The target is the Fe/S biogenesis protein NfuA from Buchnera aphidicola.

Target sequence: MLIISNKAENYLSNLLKKEKKGTNIRIFVLNPGTYYADCGLTYCSDKELTNDDIQLQFTNFNIFINCKIAKYLKDSSIDLVYNNTQYELLLKAPYVKLKPPTKQSSLNDRVEYFIQSKINVELSKHGGKVVLIEITKEGCARLKFHGGCNGCSMSSQTFKEGIEKQLLLNFSELSEVKDITKHEYGRHSYY

Starting minibinder: QPLGLAILISKEGNELFLKIYDKKTKKIYVVFKGKGSEKEIKEIVKIIKKFKKNFLYVRVYLQ

Backbone model:
Amino acid sequence: MLIISNKAENYLSNLLKKEKKGTNIRIFVLNPGTYYADCGLTYCSDKELTNDDIQLQFTNFNIFINCKIAKYLKDSSIDLVYNNTQYELLLKAPYVKLKPPTKQSSLNDRVEYFIQSKINVELSKHGGKVVLIEITKEGCARLKFHGGCNGCSMSSQTFKEGIEKQLLLNFSELSEVKDITKHEYGRHSYY
Amino acid sequence: QPLGLAILISKEGNELFLKIYDKKTKKIYVVFKGKGSEKEIKEIVKIIKKFKKNFLYVRVYLQ
Repeated sequence: MLIISNKAENYLSNLLKKEKKGTNIRIFVLNPGTYYADCGLTYCSDKELTNDDIQLQFTNFNIFINCKIAKYLKDSSIDLVYNNTQYELLLKAPYVKLKPPTKQSSLNDRVEYFIQSKINVELSKHGGKVVLIEITKEGCARLKFHGGCNGCSMSSQTFKEGIEKQLLLNFSELSEVKDITKHEYGRHSYY
Repeated sequence: QPLGLAILISKEGNELFLKIYDKKTKKIYVVFKGKGSEKEIKEIVKIIKKFKKNFLYVRVYLQ
């Protein structure tokens, strides 16, 4: 749920008085759920509204949010803060960006972040990606490879061994990394 | 009709970023970054304001 302070609401209302009638506010989110995501506020006219927009009604104006990004604005807030010389708007949006893990983060979260921010960045240049399926109690990271990671222009065995070595080097809690792309449980999986 | 630009100030680690969002292209451009950059960012913002464009200025915190 988005929360706006009384000071921020009044500040925005006063800014909008200087704009053309029908001007409201849009919260935008770019690349939500990635480590390079961004968000902010823009002015928004009636002509820019679509059926996909969610309207948040306030006393003197509306805030519009595209329905596809609304979930990333959970626990977000808009406040007016003083920075020693002037008041400025502060948008806090704790779930927009994929956060680097901390020491207190689970092993799964730390490995997932490493895969997304380091390994898959390189793999996407070759049309591939890897997915973390699970980390077993014994410390085995089970991976599934997709796309151009097979055995064509990149040696799939040598390339996959490089990824395994990176994971084992960076995570002492891992004892083993397994490629399970060929042997899913039950009926054999296709990829 | 409102302008399609927004000015974003964000902090990532020890660095401050000044970014411009272009609503038409839906792209962000990093204009400036640096450690201890609040003073420099404020000077750049003053210059931008002289062009009498109606920007929406927002400090953004994504932690």

Nothing here is measured in a lab: the structures are predicted, and each effect is judged from the computed interface.

We begin with three binder mutations together, L8Y, Y21K and Y61M. This variant underperforms the start badly in silico and has no reliable placement on the target. Originally, binder L8 and Y21 share the target's F28, with Y21 also covering its L30 and T42, while binder Y61 rests against target K92. Lysine plausibly suits Y21's largely nonpolar patch poorly, but we cannot separate the three effects. The start remains our best so far, the incumbent.

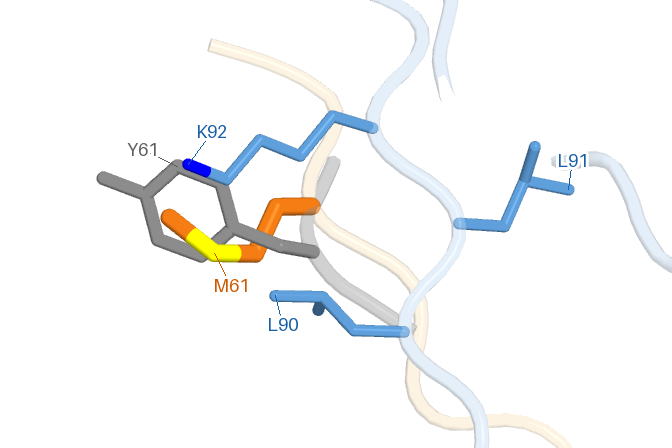
Y61M is shown beside target L90, L91 and K92, with the old side chain gray, the new one orange and target residues blue. Dashes in these pictures mark polar contacts in a single prediction; only those that persist from model to model count as bonds in the text.

Next comes L62Y, in the binder's terminal loop, and it outperforms the incumbent. Leucine lies against target V96 and K97. Tyrosine keeps both contacts and reaches target C39, touching it and hydrogen bonding to its backbone. A broad ring with a polar tip seems to suit a site offering both nonpolar surface and an available backbone partner. We carry L62Y forward.

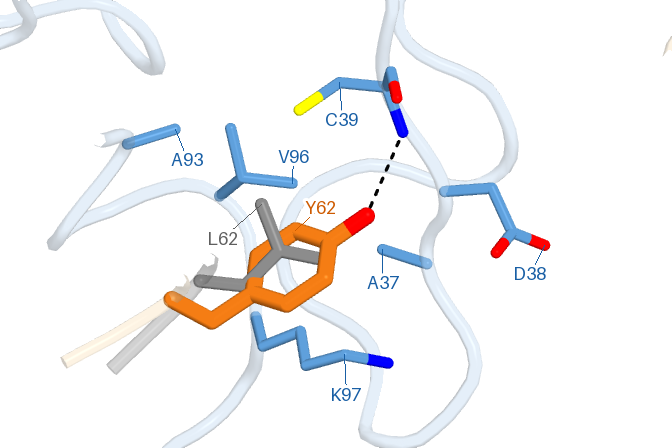
L62Y is shown among target C39, V96 and K97.

With L8F, on the binder's first strand, the variant underperforms. Phenylalanine retains leucine's contact with target F28 and extends to target D38. Elsewhere, binder A6 gains target T42, and binder K42 loses its hydrogen bond to the backbone of target N83. The larger ring may sit awkwardly beside an acid or nudge the binder, and we keep leucine.

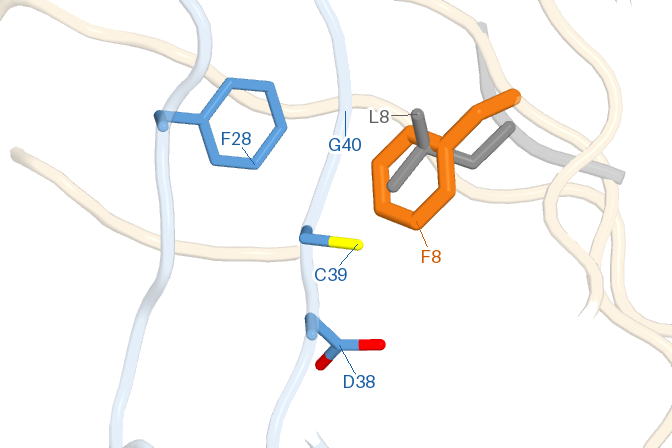
L8F is shown near target F28 and D38.

The loop mutation N54S performs on a par with the incumbent. Asparagine only grazes target E19 and Y43, whereas serine hydrogen bonds to that glutamate, and binder L8 picks up target C39. The new bond may do little more than replace one to water. The incumbent stands.

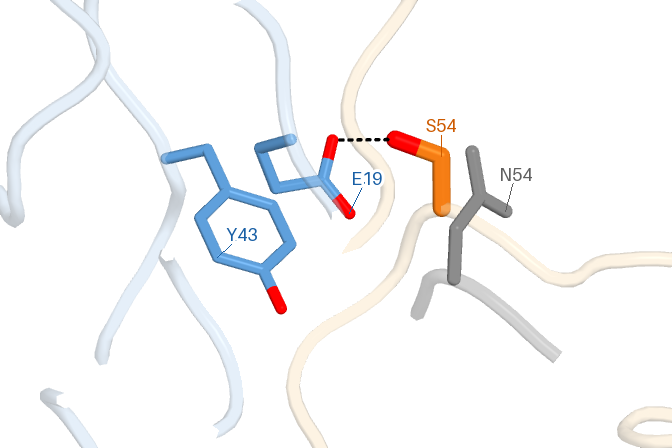
N54S is shown with target E19 and Y43.

On the third strand, I28V makes no appreciable difference in silico. Isoleucine spans target L30 and D38, while valine, one carbon smaller, reaches only D38. That contact with L30 therefore looks dispensable, though isoleucine stays.

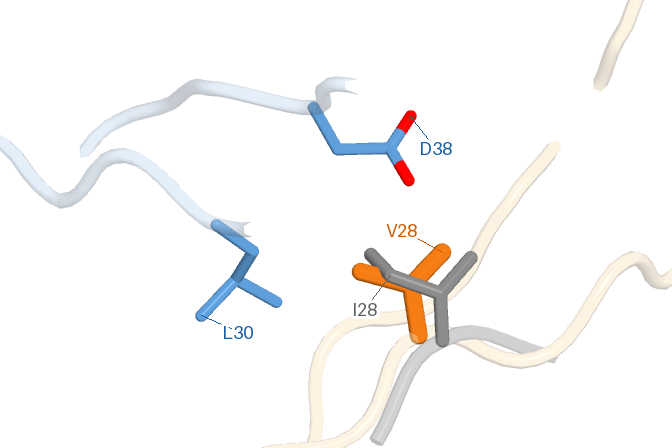
I28V is shown beside target L30 and D38.

Now take L56N, on the fourth strand. It underperforms by a wide margin, leaving no trustworthy bound arrangement. Leucine nestles against target L41, T42 and Y43. Asparagine is similar in size but polar, so the likely cost is lost hydrophobic packing and an amide that must shed water without good partners.

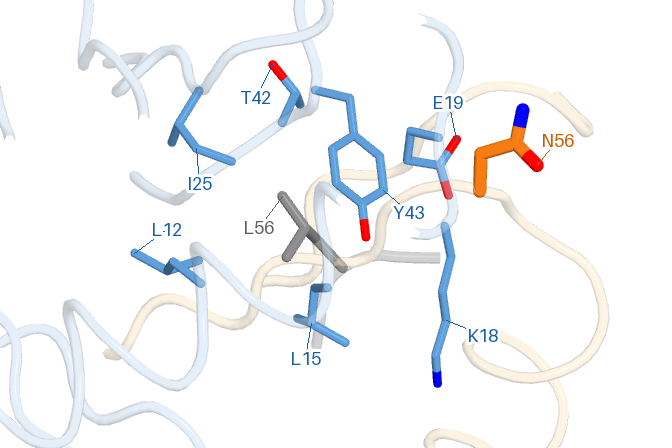
L56N is overlaid on the earlier design's pose, near target I25, T42 and Y43.

A variant combining A6R, Y21T and K26R heavily underperforms, and its position on the target is uncertain. Binder A6 only skims target F28, L41 and T42, so arginine may lack room there, while binder K26 merely brushes target L30. Threonine also removes the Y21 ring that covers target F28, L30 and T42. Crowding and lost packing are both plausible, and neither is isolated.

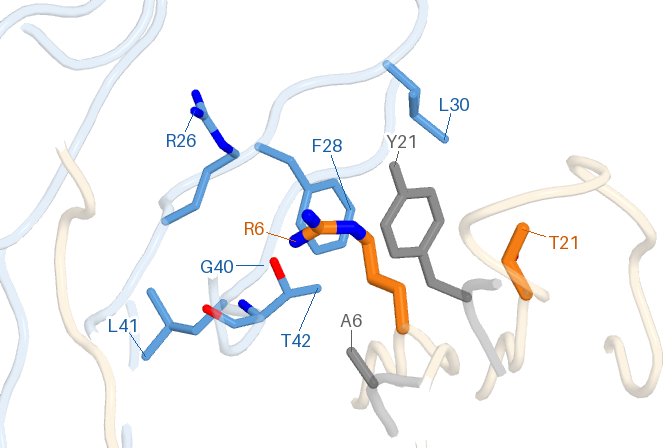
A6R and Y21T are overlaid on the earlier design's pose, near target F28, L30, L41 and T42.

Back in the terminal loop, Y62R underperforms the incumbent. Arginine still touches target C39 and K97, gains a salt bridge to target D38, and hydrogen bonds to the target backbone at A37 instead of C39. However, it loses target V96 and brings positive charge close to K97. The salt bridge apparently cannot repay those costs.

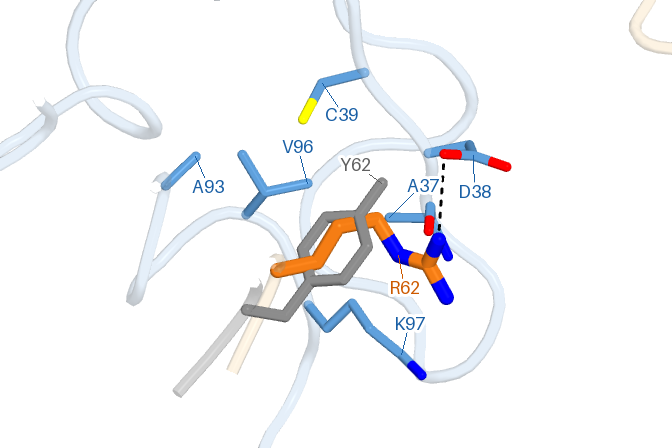
Y62R is shown among target A37, D38, C39, V96 and K97.

For I28N, the computed result is underperformance. Asparagine keeps isoleucine's contacts with target L30 and D38 and adds a hydrogen bond to D38. Binder G4 gains a backbone hydrogen bond to target T42, while binder K42 loses its bond to target N83. These contacts offer no clear explanation. Since valine is tolerated, this position may prefer a nonpolar, beta-branched residue, the kind that favors strands.

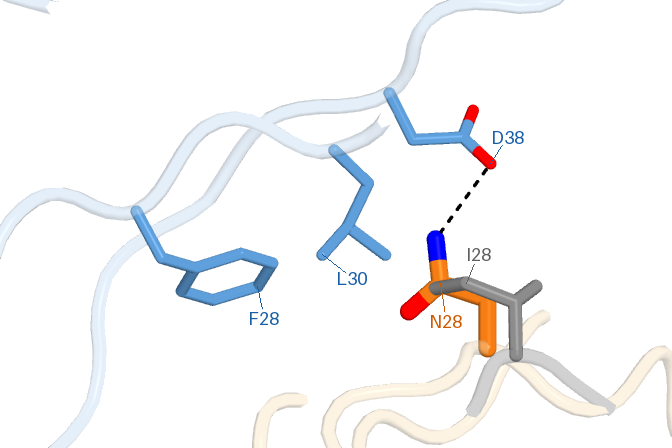
I28N is shown near target F28, L30 and D38.

R59K exchanges one positive side chain for another and underperforms in silico. The binder's fourth strand keeps its backbone hydrogen bonds to target L89 and L91, and lysine still lies on target L90. What disappears is arginine's salt bridge and packing with target E88. Charge alone seems insufficient here, and arginine's longer reach and flat guanidinium group probably matter.

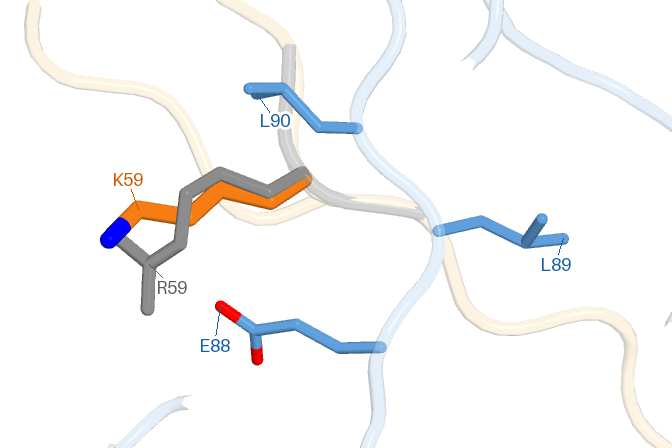
R59K is shown alongside target E88, L89 and L90.

Together, I28H, L56A and Y62L underperform severely, with no dependable complex predicted. Histidine replaces the isoleucine facing target L30 and D38, alanine removes most of the side chain lying on target L41, T42 and Y43, and leucine replaces the tyrosine that reaches target C39. The start forms an interface with L62, so that reversal alone is unlikely to explain the collapse.

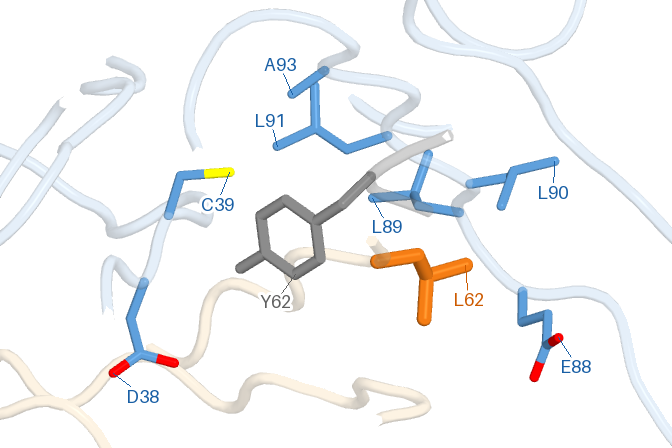
Y62L is overlaid on the earlier design's pose, with target D38, C39, L91 and A93.

Another combination, Y21K, I28Y and Y61L, greatly underperforms the incumbent and cannot be placed with confidence. Binder Y21 and I28 both cover target L30, so this variant introduces a charge and a bulkier side chain over one patch, while also replacing the ring beside target K92. Three variants lacking Y21 have now collapsed, which points to that tyrosine, although each carries other mutations.

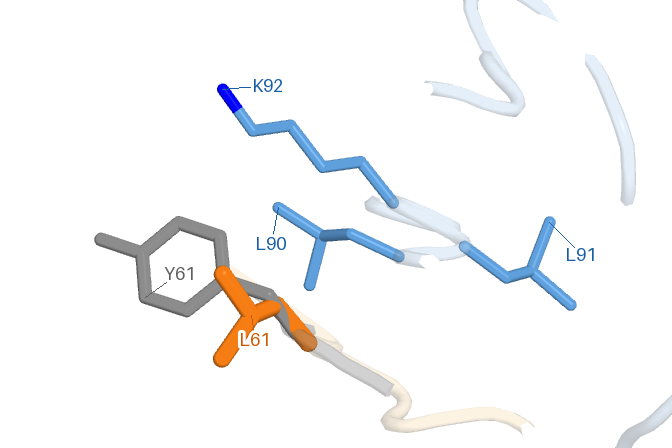
Y61L is shown beside target L90, L91 and K92.

Moving to the binder's helix, V45Y comes out level with the incumbent. Valine has no lasting contact with the target, whereas tyrosine hydrogen bonds to target N83 and E88. Binder P2 and V58 gain contacts with target T23 and L90, respectively, but binder K42 loses its bond to N83. Gains and losses may cancel, and the mutation is not kept.

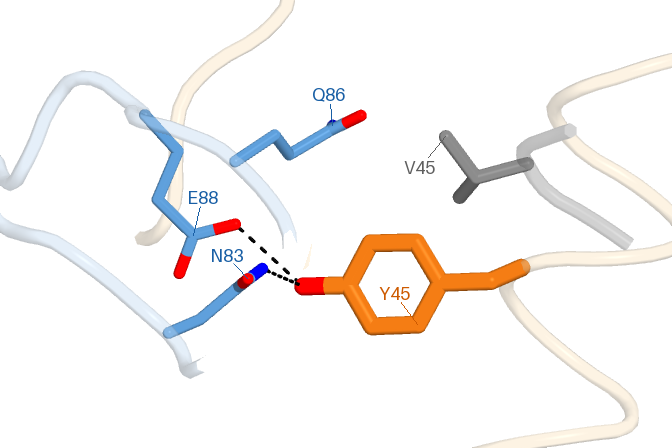
V45Y is shown near target N83, Q86 and E88.

With Y62D, the design underperforms. Aspartate forms a salt bridge with target K99, and binder Q63 adds a backbone hydrogen bond to the same lysine. Yet tyrosine's packing against target C39, V96 and K97 is gone, as is its hydrogen bond. Either sign of charge can thus find a partner from position 62, but neither seems to replace the ring's fit.

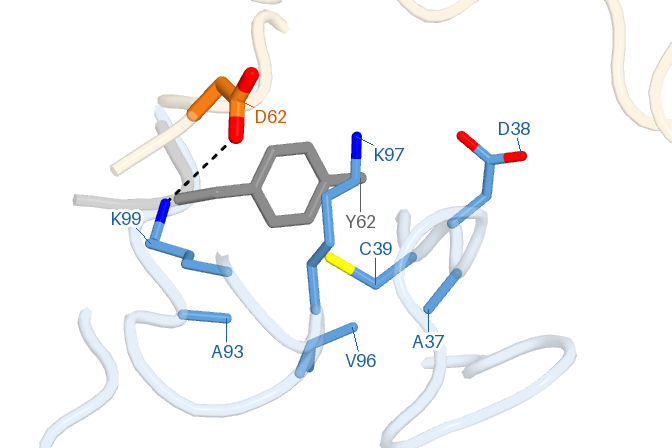
Y62D is shown among target C39, V96, K97 and K99.

Now consider K42Q, N54S and L56I together. This variant outperforms the incumbent in silico. Isoleucine keeps leucine's contacts with target L41, T42 and Y43 and adds target I25. Serine again bonds to target E19, while glutamine gives up lysine's bond to target N83 and hardly engages the target. Binder L8 and V58 also gain target C39 and L90, respectively. Because N54S alone is neutral, fuller packing by a strand-favoring isoleucine is an attractive explanation, but no variant isolates it. All three mutations go forward.

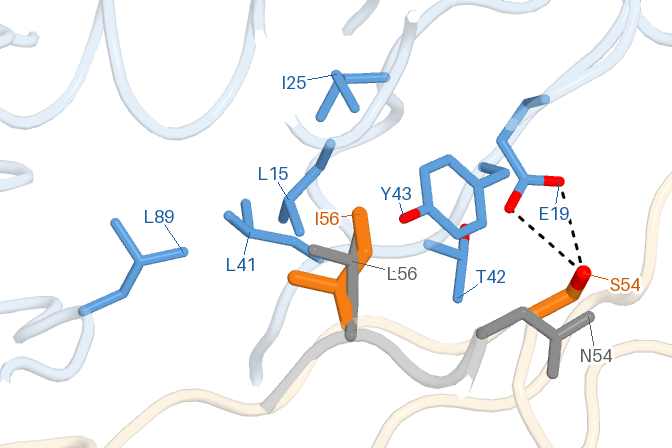
L56I and N54S are shown with target E19, I25, L41, T42 and Y43.

On this new background, I28V roughly matches the incumbent. Valine again keeps target D38 and lets go of target L30, supporting the idea that isoleucine's extra carbon contributes little. The incumbent is unchanged.

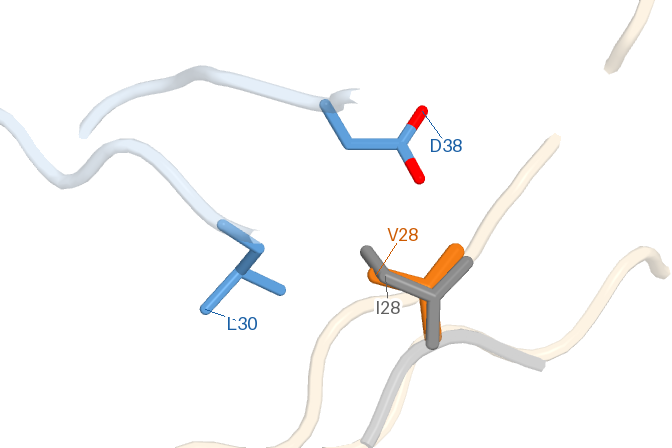
I28V is shown next to target L30 and D38.

The variant with L8F, I48V and Y61D underperforms. Phenylalanine keeps target F28 but trades target C39 for D38, and binder position 48 makes no sustained target contact with either side chain. Aspartate at 61 preserves the backbone hydrogen bonds to target L91 and A93 and the contact with target K92. L8F is unfavorable alone and may account for the drop, though the other two could contribute.

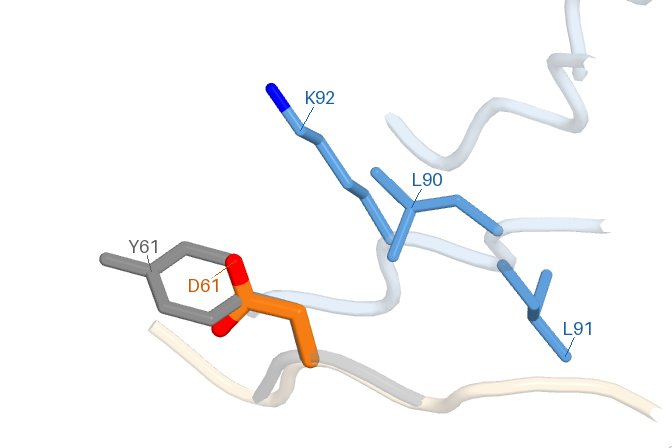
Y61D is shown alongside target L90, L91 and K92.

The best design overall therefore carries K42Q, N54S, L56I and L62Y. It far outperforms the start in silico, and its interface is predicted with confidence.

Final sequence: QPLGLAILISKEGNELFLKIYDKKTKKIYVVFKGKGSEKEIQEIVKIIKKFKKSFIYVRVYYQ

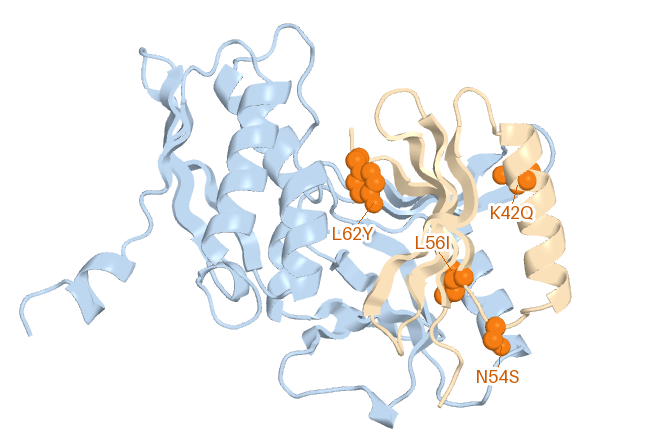
The final complex is shown with the target pale blue, the binder pale orange and side chains that differ from the start as orange spheres.

So what does this target want? The predictions favor a binder strand that pairs, through the backbone of positions 59 and 61, with target L89, L91 and A93. Along that stretch, they favor a substantial hydrophobic residue at 56, isoleucine in the best design, arginine at 59 to engage target E88, and tyrosine at 62 to cover target V96 and K97 while bonding to target C39.

Over the target's F28 and L30, they favor binder leucine at 8, isoleucine or valine at 28, and probably tyrosine at 21, which is only ever changed in combination. Salt bridges from binder E12, K19 and K23 to target K97, D38 and E48, respectively, persist but are untested.

The predictions argue against asparagine at binder positions 28 and 56, phenylalanine at 8, lysine at 59 and a charged residue at 62. Extra hydrogen bonds from positions 45 or 54 change little on their own, and new polar contacts appear most useful when the packing around them is preserved.